The binder, an antibody Fv, covered a helical surface and its neighboring loops on translation initiation factor IF-3 from Pseudomonadota. Every structure and binding outcome described here was computed, and none was measured.

Target sequence: MPNAEPPVCKIIDLGKLKYQSRKKASETRRKQKTFEVKEIKIRPNIDTHDYTVKMRAVARFLDEGDKVRITLRFRGREMAHQDLGMKLLEHVKRDSANIAKIESEPKLEGRQMMMILAPR

Starting Fv: VH: QVQLVESGGGVVQPGRSLRLSCAASGFTFSDYAMHWVRQTPDRGLEWVAIIYNNGNLKFYADSVKGRFTISRDNYKNTLYLQMNSLRAEDTAVYFCARAMAVRGSDMLMEYWGQGTLVTVSS VL: DIQMTQSPSTLSASVGDRVTITCRASQSVSNYLAWYQQKPGKAPKLLIYKASNLHTGVPSRFSGSGSGTEFTLTISGLQPDDFVTYYCLQAYDTATFGQGTKVEIK

Heavy- and light-chain residues carry the prefixes H: and L:, target residues carry none, and numbering is sequential along each chain. At the start, CDR-H2 lay against T52, M55, R56, R94, N98 and I99, CDR-H3 met F35 and D63, and the light chain reached R56, R60 and E64. Each mutant was compared with the parent, the best design up to that point.

H:N53D/H:N56S/L:Y92S was evaluated and predicted to bind about as strongly as the parent. In a shifted pose, H:D53 added a hydrogen bond to N98, while H:S56 lost the bond to the R94 backbone. L:S92 kept its backbone bond to R60 but no longer packed there. Gains and losses may have canceled, and no edit was kept.

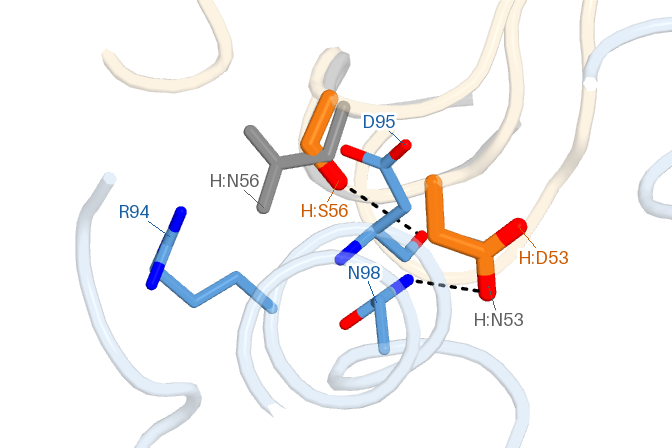
H:N53D and H:N56S near R94, D95 and N98, with the old binder laid onto the new pose (old side chains gray, new ones orange, target residues blue). Each close-up shows one of several predicted models, with close polar atoms joined by dashes; a bond that most other predictions lack is treated as absent in the text.

H:N54G/H:F59N made the modelled binder far less sticky, and it had no reliable pose. H:N54 had rested on N98, and the H:F59 ring on T52, M55 and R56. Both replacements removed packing surface, a plausible cause, though their effects could not be separated.

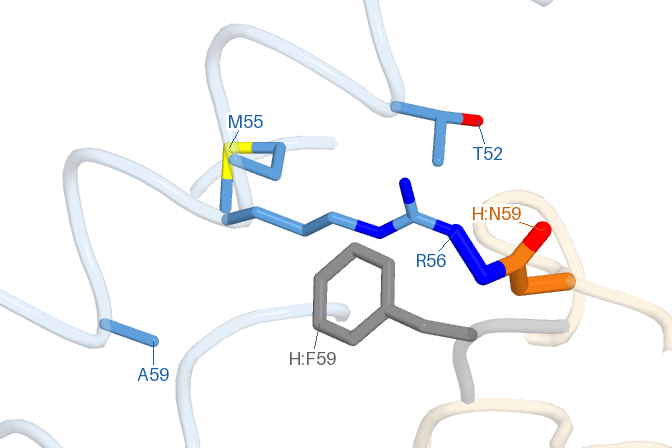
H:F59N with T52, M55, R56 and A59.

In the H:N54K mutant, predicted recognition of the target was better. The CDR-H2 lysine still packed on N98, and both it and H:G55 gained backbone hydrogen bonds to that residue. H:Y52 picked up packing on N98 and H:L57 on I99, while H:N53 lost its packing and H:N56 its bond to R94. The closer fit around N98 apparently outweighed placing a positive charge near R120. This became the parent.

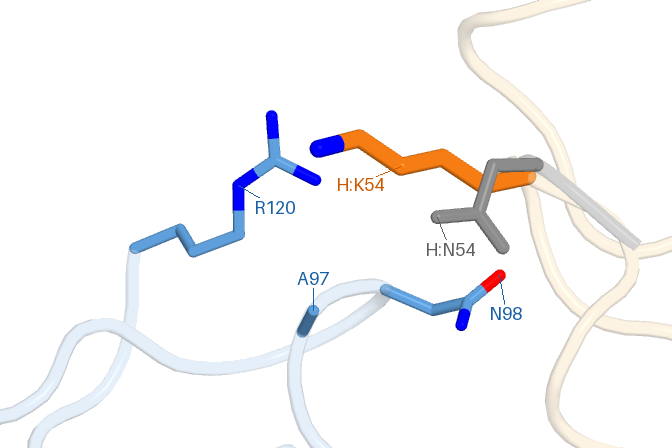
H:N54K with A97, N98 and R120, the old binder laid onto the new pose.

L:Y92L, in CDR-L3, was expected to improve binding greatly. Leucine still packed on R60 but gave up tyrosine's hydrogen bonds to it, making a backbone bond to R56 instead. Neighboring L:D93 gained packing and a backbone bond at R56 and a salt bridge to R60, although L:Y32 stopped packing on E64. The smaller side chain may have let the loop settle against both arginines. The edit was kept.

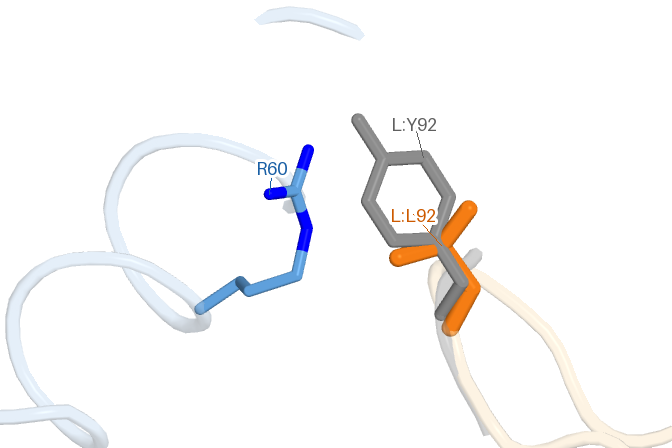
L:Y92L beside R60.

The computed outcome of H:N56M was a less stable complex. Methionine packed on R94, but the backbone bond from this position to N98 disappeared, as did the packing of H:L57 on M55 and L:D93 on R56. The new nonpolar contact seemed not to cover those losses in this parent.

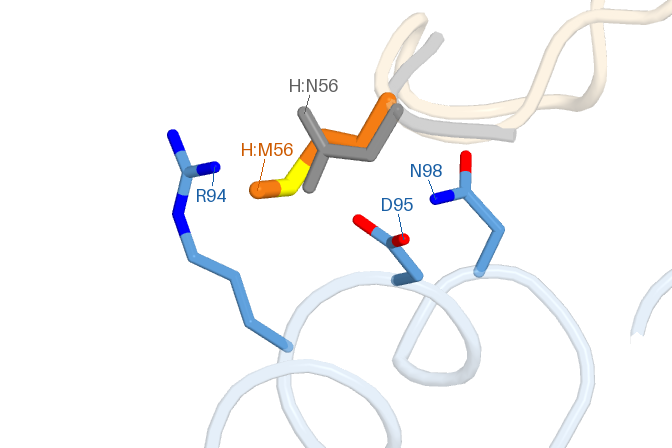
H:N56M with R94, D95 and N98.

H:K54R/H:G104D/H:S105Y was predicted to bind far more weakly, with no dependable placement on the target. In the parent, H:K54 had held N98, and CDR-H3 residues H:G104 and H:S105 had made backbone bonds to D63. Added bulk and an acid so close to D63 could have disrupted that approach, but the arginine may also have contributed.

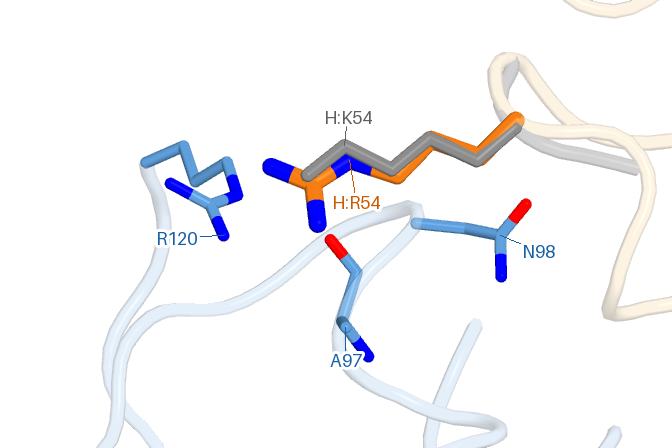
H:K54R with A97, N98 and R120, the mutant laid onto the parent's pose.

H:N56S/L:Y32D/L:L92S left the modelled binder much less sticky. H:S56 stayed bonded to N98. In CDR-L1, L:D32 formed a salt bridge with R60 but put a negative charge beside E64, where tyrosine had made a hydrogen bond. Neither light-chain replacement packed on R60. The pose moved, and H:Y52, H:D106 and H:M107 all let go of R56, which likely cost more than the new bridge supplied.

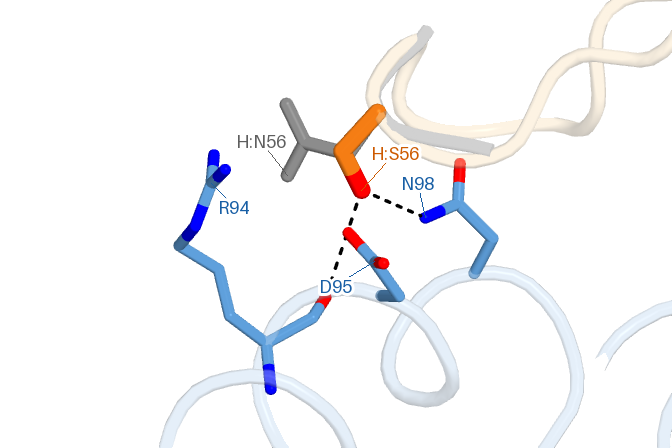
H:N56S with R94, D95 and N98.

With H:L57F/H:D106S, predicted recognition was far poorer. The phenylalanine reached M55, A59, D95 and I99 but left N98, as did the H:Y52 packing and the H:K54 backbone bond. H:S106 replaced an acid near D63 with a hydrogen-bonding partner, yet forfeited the salt bridge to R56. The ring's wider reach may have come at the expense of the fit around N98.

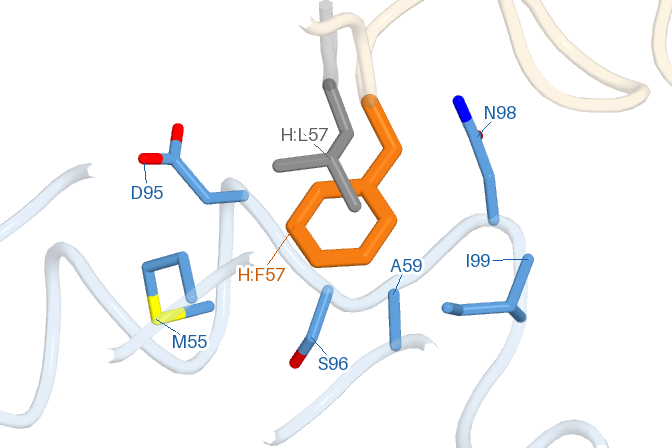
H:L57F with M55, A59, D95, S96, N98 and I99.

H:N56L/L:L92Y was expected to impair binding. H:L56 preserved the backbone bond to N98, and the restored tyrosine moved its backbone bond from R56 back to R60. As the pose shifted, L:D93 bridged to R56, but H:Y52 and H:D106 lost their bonds to that arginine and H:K65 brought a like charge near it. This rearrangement may explain the decline.

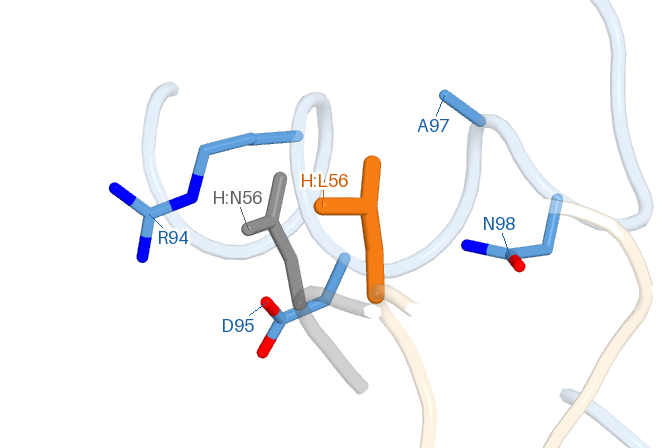
H:N56L with R94, D95, A97 and N98.

The computed outcome of H:Y52N/H:L57F/L:D93V was a greatly destabilized complex that lacked a trustworthy pose. H:Y52 had bonded to R56 and packed on N98 and I99, H:L57 had lain on M55 and N98, and L:D93 had paired with R60. Losing an aromatic ring and an acid while enlarging the leucine presumably disturbed both regions.

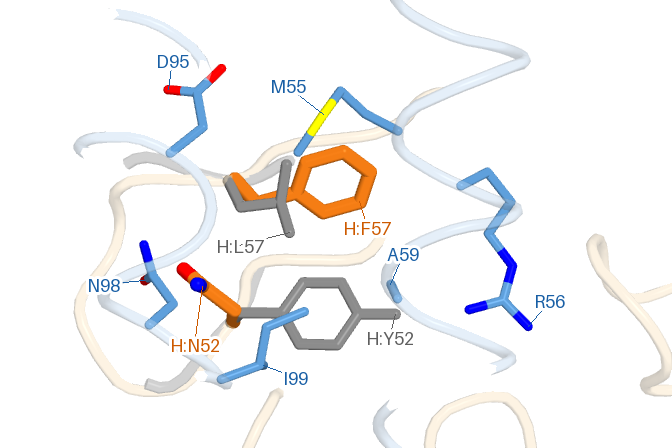
H:L57F and H:Y52N with M55, R56, A59, D95, N98 and I99, the mutant laid onto the parent's pose.

H:N53D, evaluated alone, was predicted to bind far more weakly than the parent. Both asparagine and aspartate only grazed N98, so the local contacts did not explain the size of the drop. The pose did move, and H:N56 lost its backbone bond to N98 and L:D93 its packing on R56.

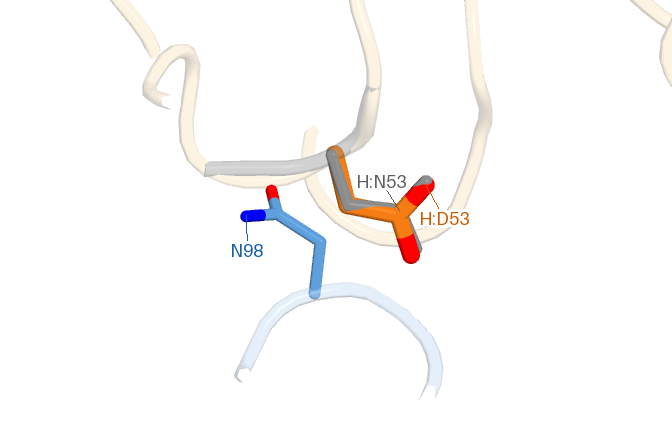
H:N53D beside N98, the old binder laid onto the new pose.

The reversion H:K54N made the modelled binder far less sticky. Asparagine still packed on N98, but the backbone bonds to it from H:54, H:G55 and H:N56 vanished, along with the H:Y52 packing. This supported the idea that lysine helped arrange the whole loop around N98.

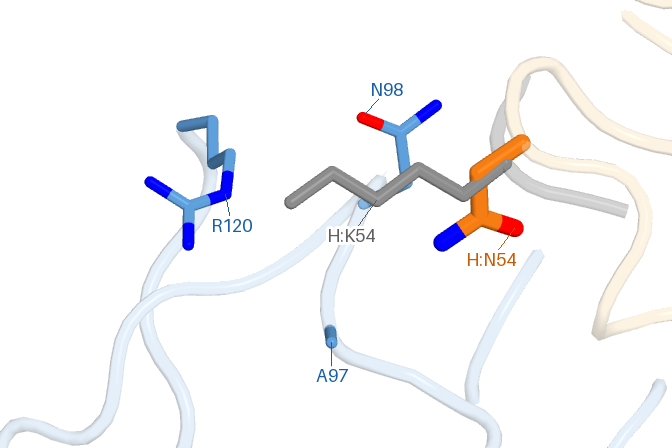
H:K54N with A97, N98 and R120.

In the H:N56M/H:D106K/L:L92Y mutant, predicted recognition was better. This time H:M56 packed on R94 while retaining the backbone bond to N98. H:K106 kept its backbone bond and packing at D63 and removed the like-charge pairing there, at the price of the salt bridge to R56. That arginine now paired with L:D93 and packed on L:T94, while L:Y92 lay on R60. Relief of repulsion at D63 was a plausible benefit, but the lysine was never tested alone. All three edits were carried forward.

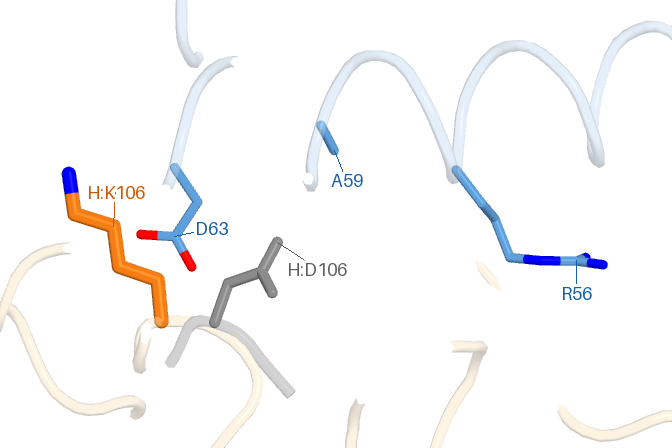
H:D106K with R56, A59 and D63.

H:K54D/H:M56N/H:M107F was expected to impair binding severely. H:D54 hydrogen-bonded to N98, but the backbone bonds from H:54 and H:56 were gone, and H:N56 merely brushed D95. Neither residue at H:107 made lasting target contact. H:K106 gained a salt bridge to D63, which evidently did not compensate, perhaps because CDR-H2 had loosened.

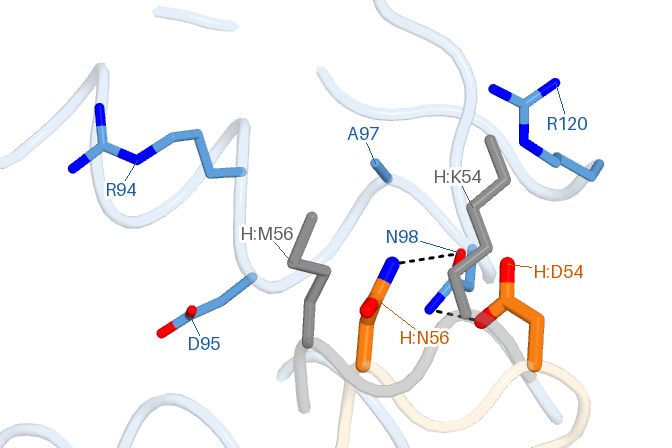
H:K54D and H:M56N with R94, D95, A97, N98 and R120.

The computed outcome of L:D93Q was a far less stable complex. Aspartate had formed a salt bridge with R56, whereas neutral glutamine hardly reached it. With no other edit present, this pointed to the charge pair as an important anchor.

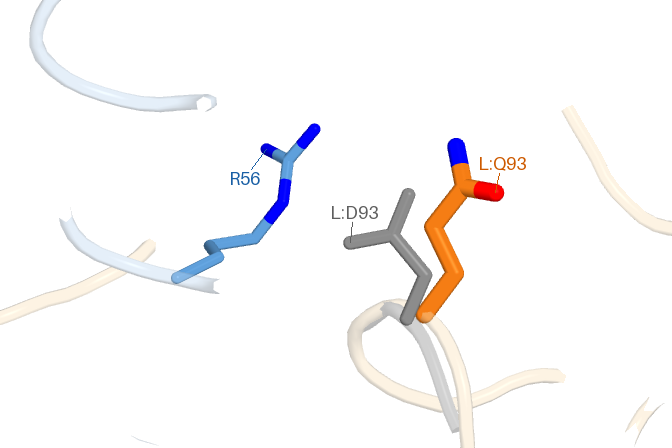
L:D93Q beside R56, the old binder laid onto the new pose.

H:N53D/L:T94P was predicted to bind more strongly than the parent. H:D53 exchanged a backbone bond to N98 for a side-chain bond, and L:P94 packed on R56 as threonine had. Proline may have stiffened CDR-L3 beside the salt bridge, but these small contact changes did not settle the cause. H:N53D alone had fared badly in an earlier parent, so its effect may depend on context. Both edits were kept.

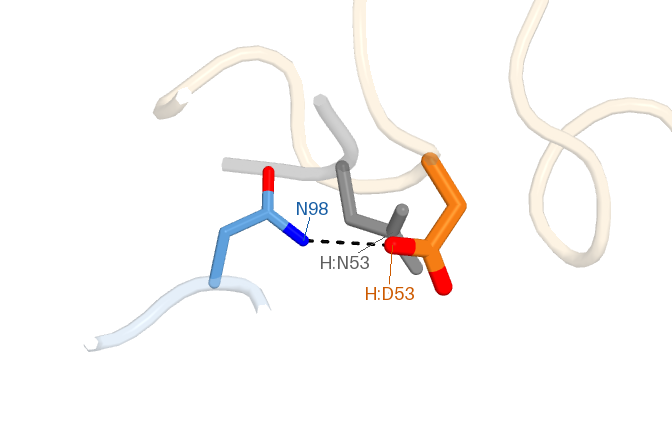
H:N53D beside N98.

H:K54E/H:G104Y/L:P94W rendered the modelled binder far less sticky, and no credible pose emerged. The edits replaced the lysine at N98 and put large rings where glycine had approached D63 and proline had met R56. Crowding was a possible cause, and any attraction between glutamate and R120 was insufficient to rescue the mutant.

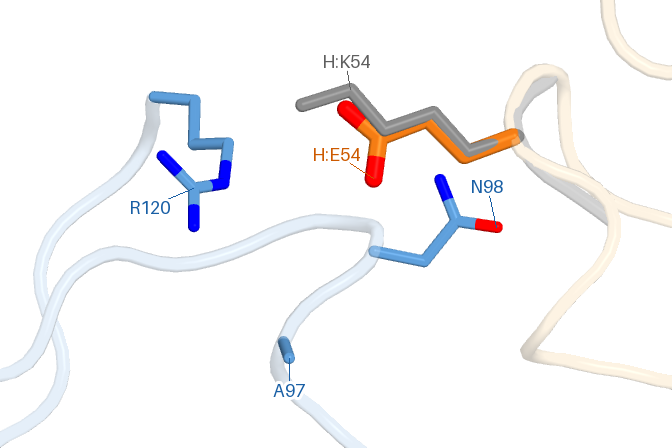
H:K54E with A97, N98 and R120, the mutant laid onto the parent's pose.

The best design overall carried H:N53D/H:N54K/H:N56M/H:D106K/L:T94P, with L:92 back at its original tyrosine. It was predicted to bind far better than the starting Fv, with a confidently modelled interface.

Final Fv: VH: QVQLVESGGGVVQPGRSLRLSCAASGFTFSDYAMHWVRQTPDRGLEWVAIIYDKGMLKFYADSVKGRFTISRDNYKNTLYLQMNSLRAEDTAVYFCARAMAVRGSKMLMEYWGQGTLVTVSS VL: DIQMTQSPSTLSASVGDRVTITCRASQSVSNYLAWYQQKPGKAPKLLIYKASNLHTGVPSRFSGSGSGTEFTLTISGLQPDDFVTYYCLQAYDPATFGQGTKVEIK

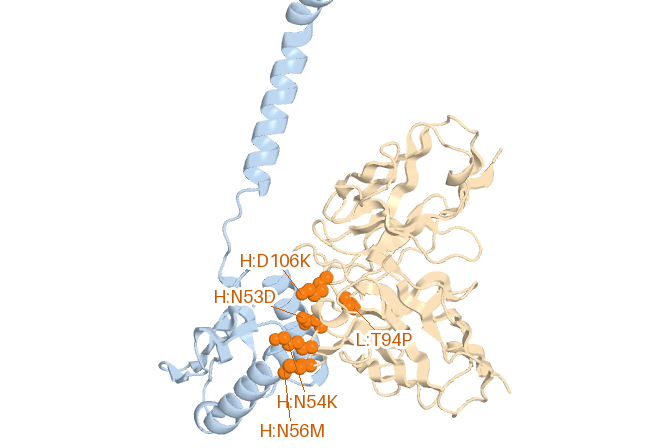
The final complex, with the target pale blue, the binder pale orange and side chains that differ from the start as orange spheres.

The predictions favored a CDR-H2 backbone hydrogen-bonded around N98, with lysine at H:54 despite nearby R120. In the final design, H:D53 bonded to N98 and H:M56 packed on A97 and N98, though each had been unfavorable alone. H:Y52 and H:L57 covered I99, and aromatic H:F59 covered T52, M55, R56 and A59.

On the light chain, the predictions favored an acid at L:93 to pair with R56. R60 accepted packing from leucine or tyrosine at L:92, depending on the surrounding edits, and E64 was met by L:Y32 and L:K50. D63 was held by the backbone of H:G104, H:S105 and H:K106, so small residues at the first two positions and lysine at the third were the supported choice.

The clearest changes to avoid were removing the H:54 lysine and neutralizing L:D93. Bulk at H:104 or H:105, phenylalanine at H:57, and loss of the rings at H:52, H:59 or L:32 also accompanied large predicted losses, although only in combination with other edits.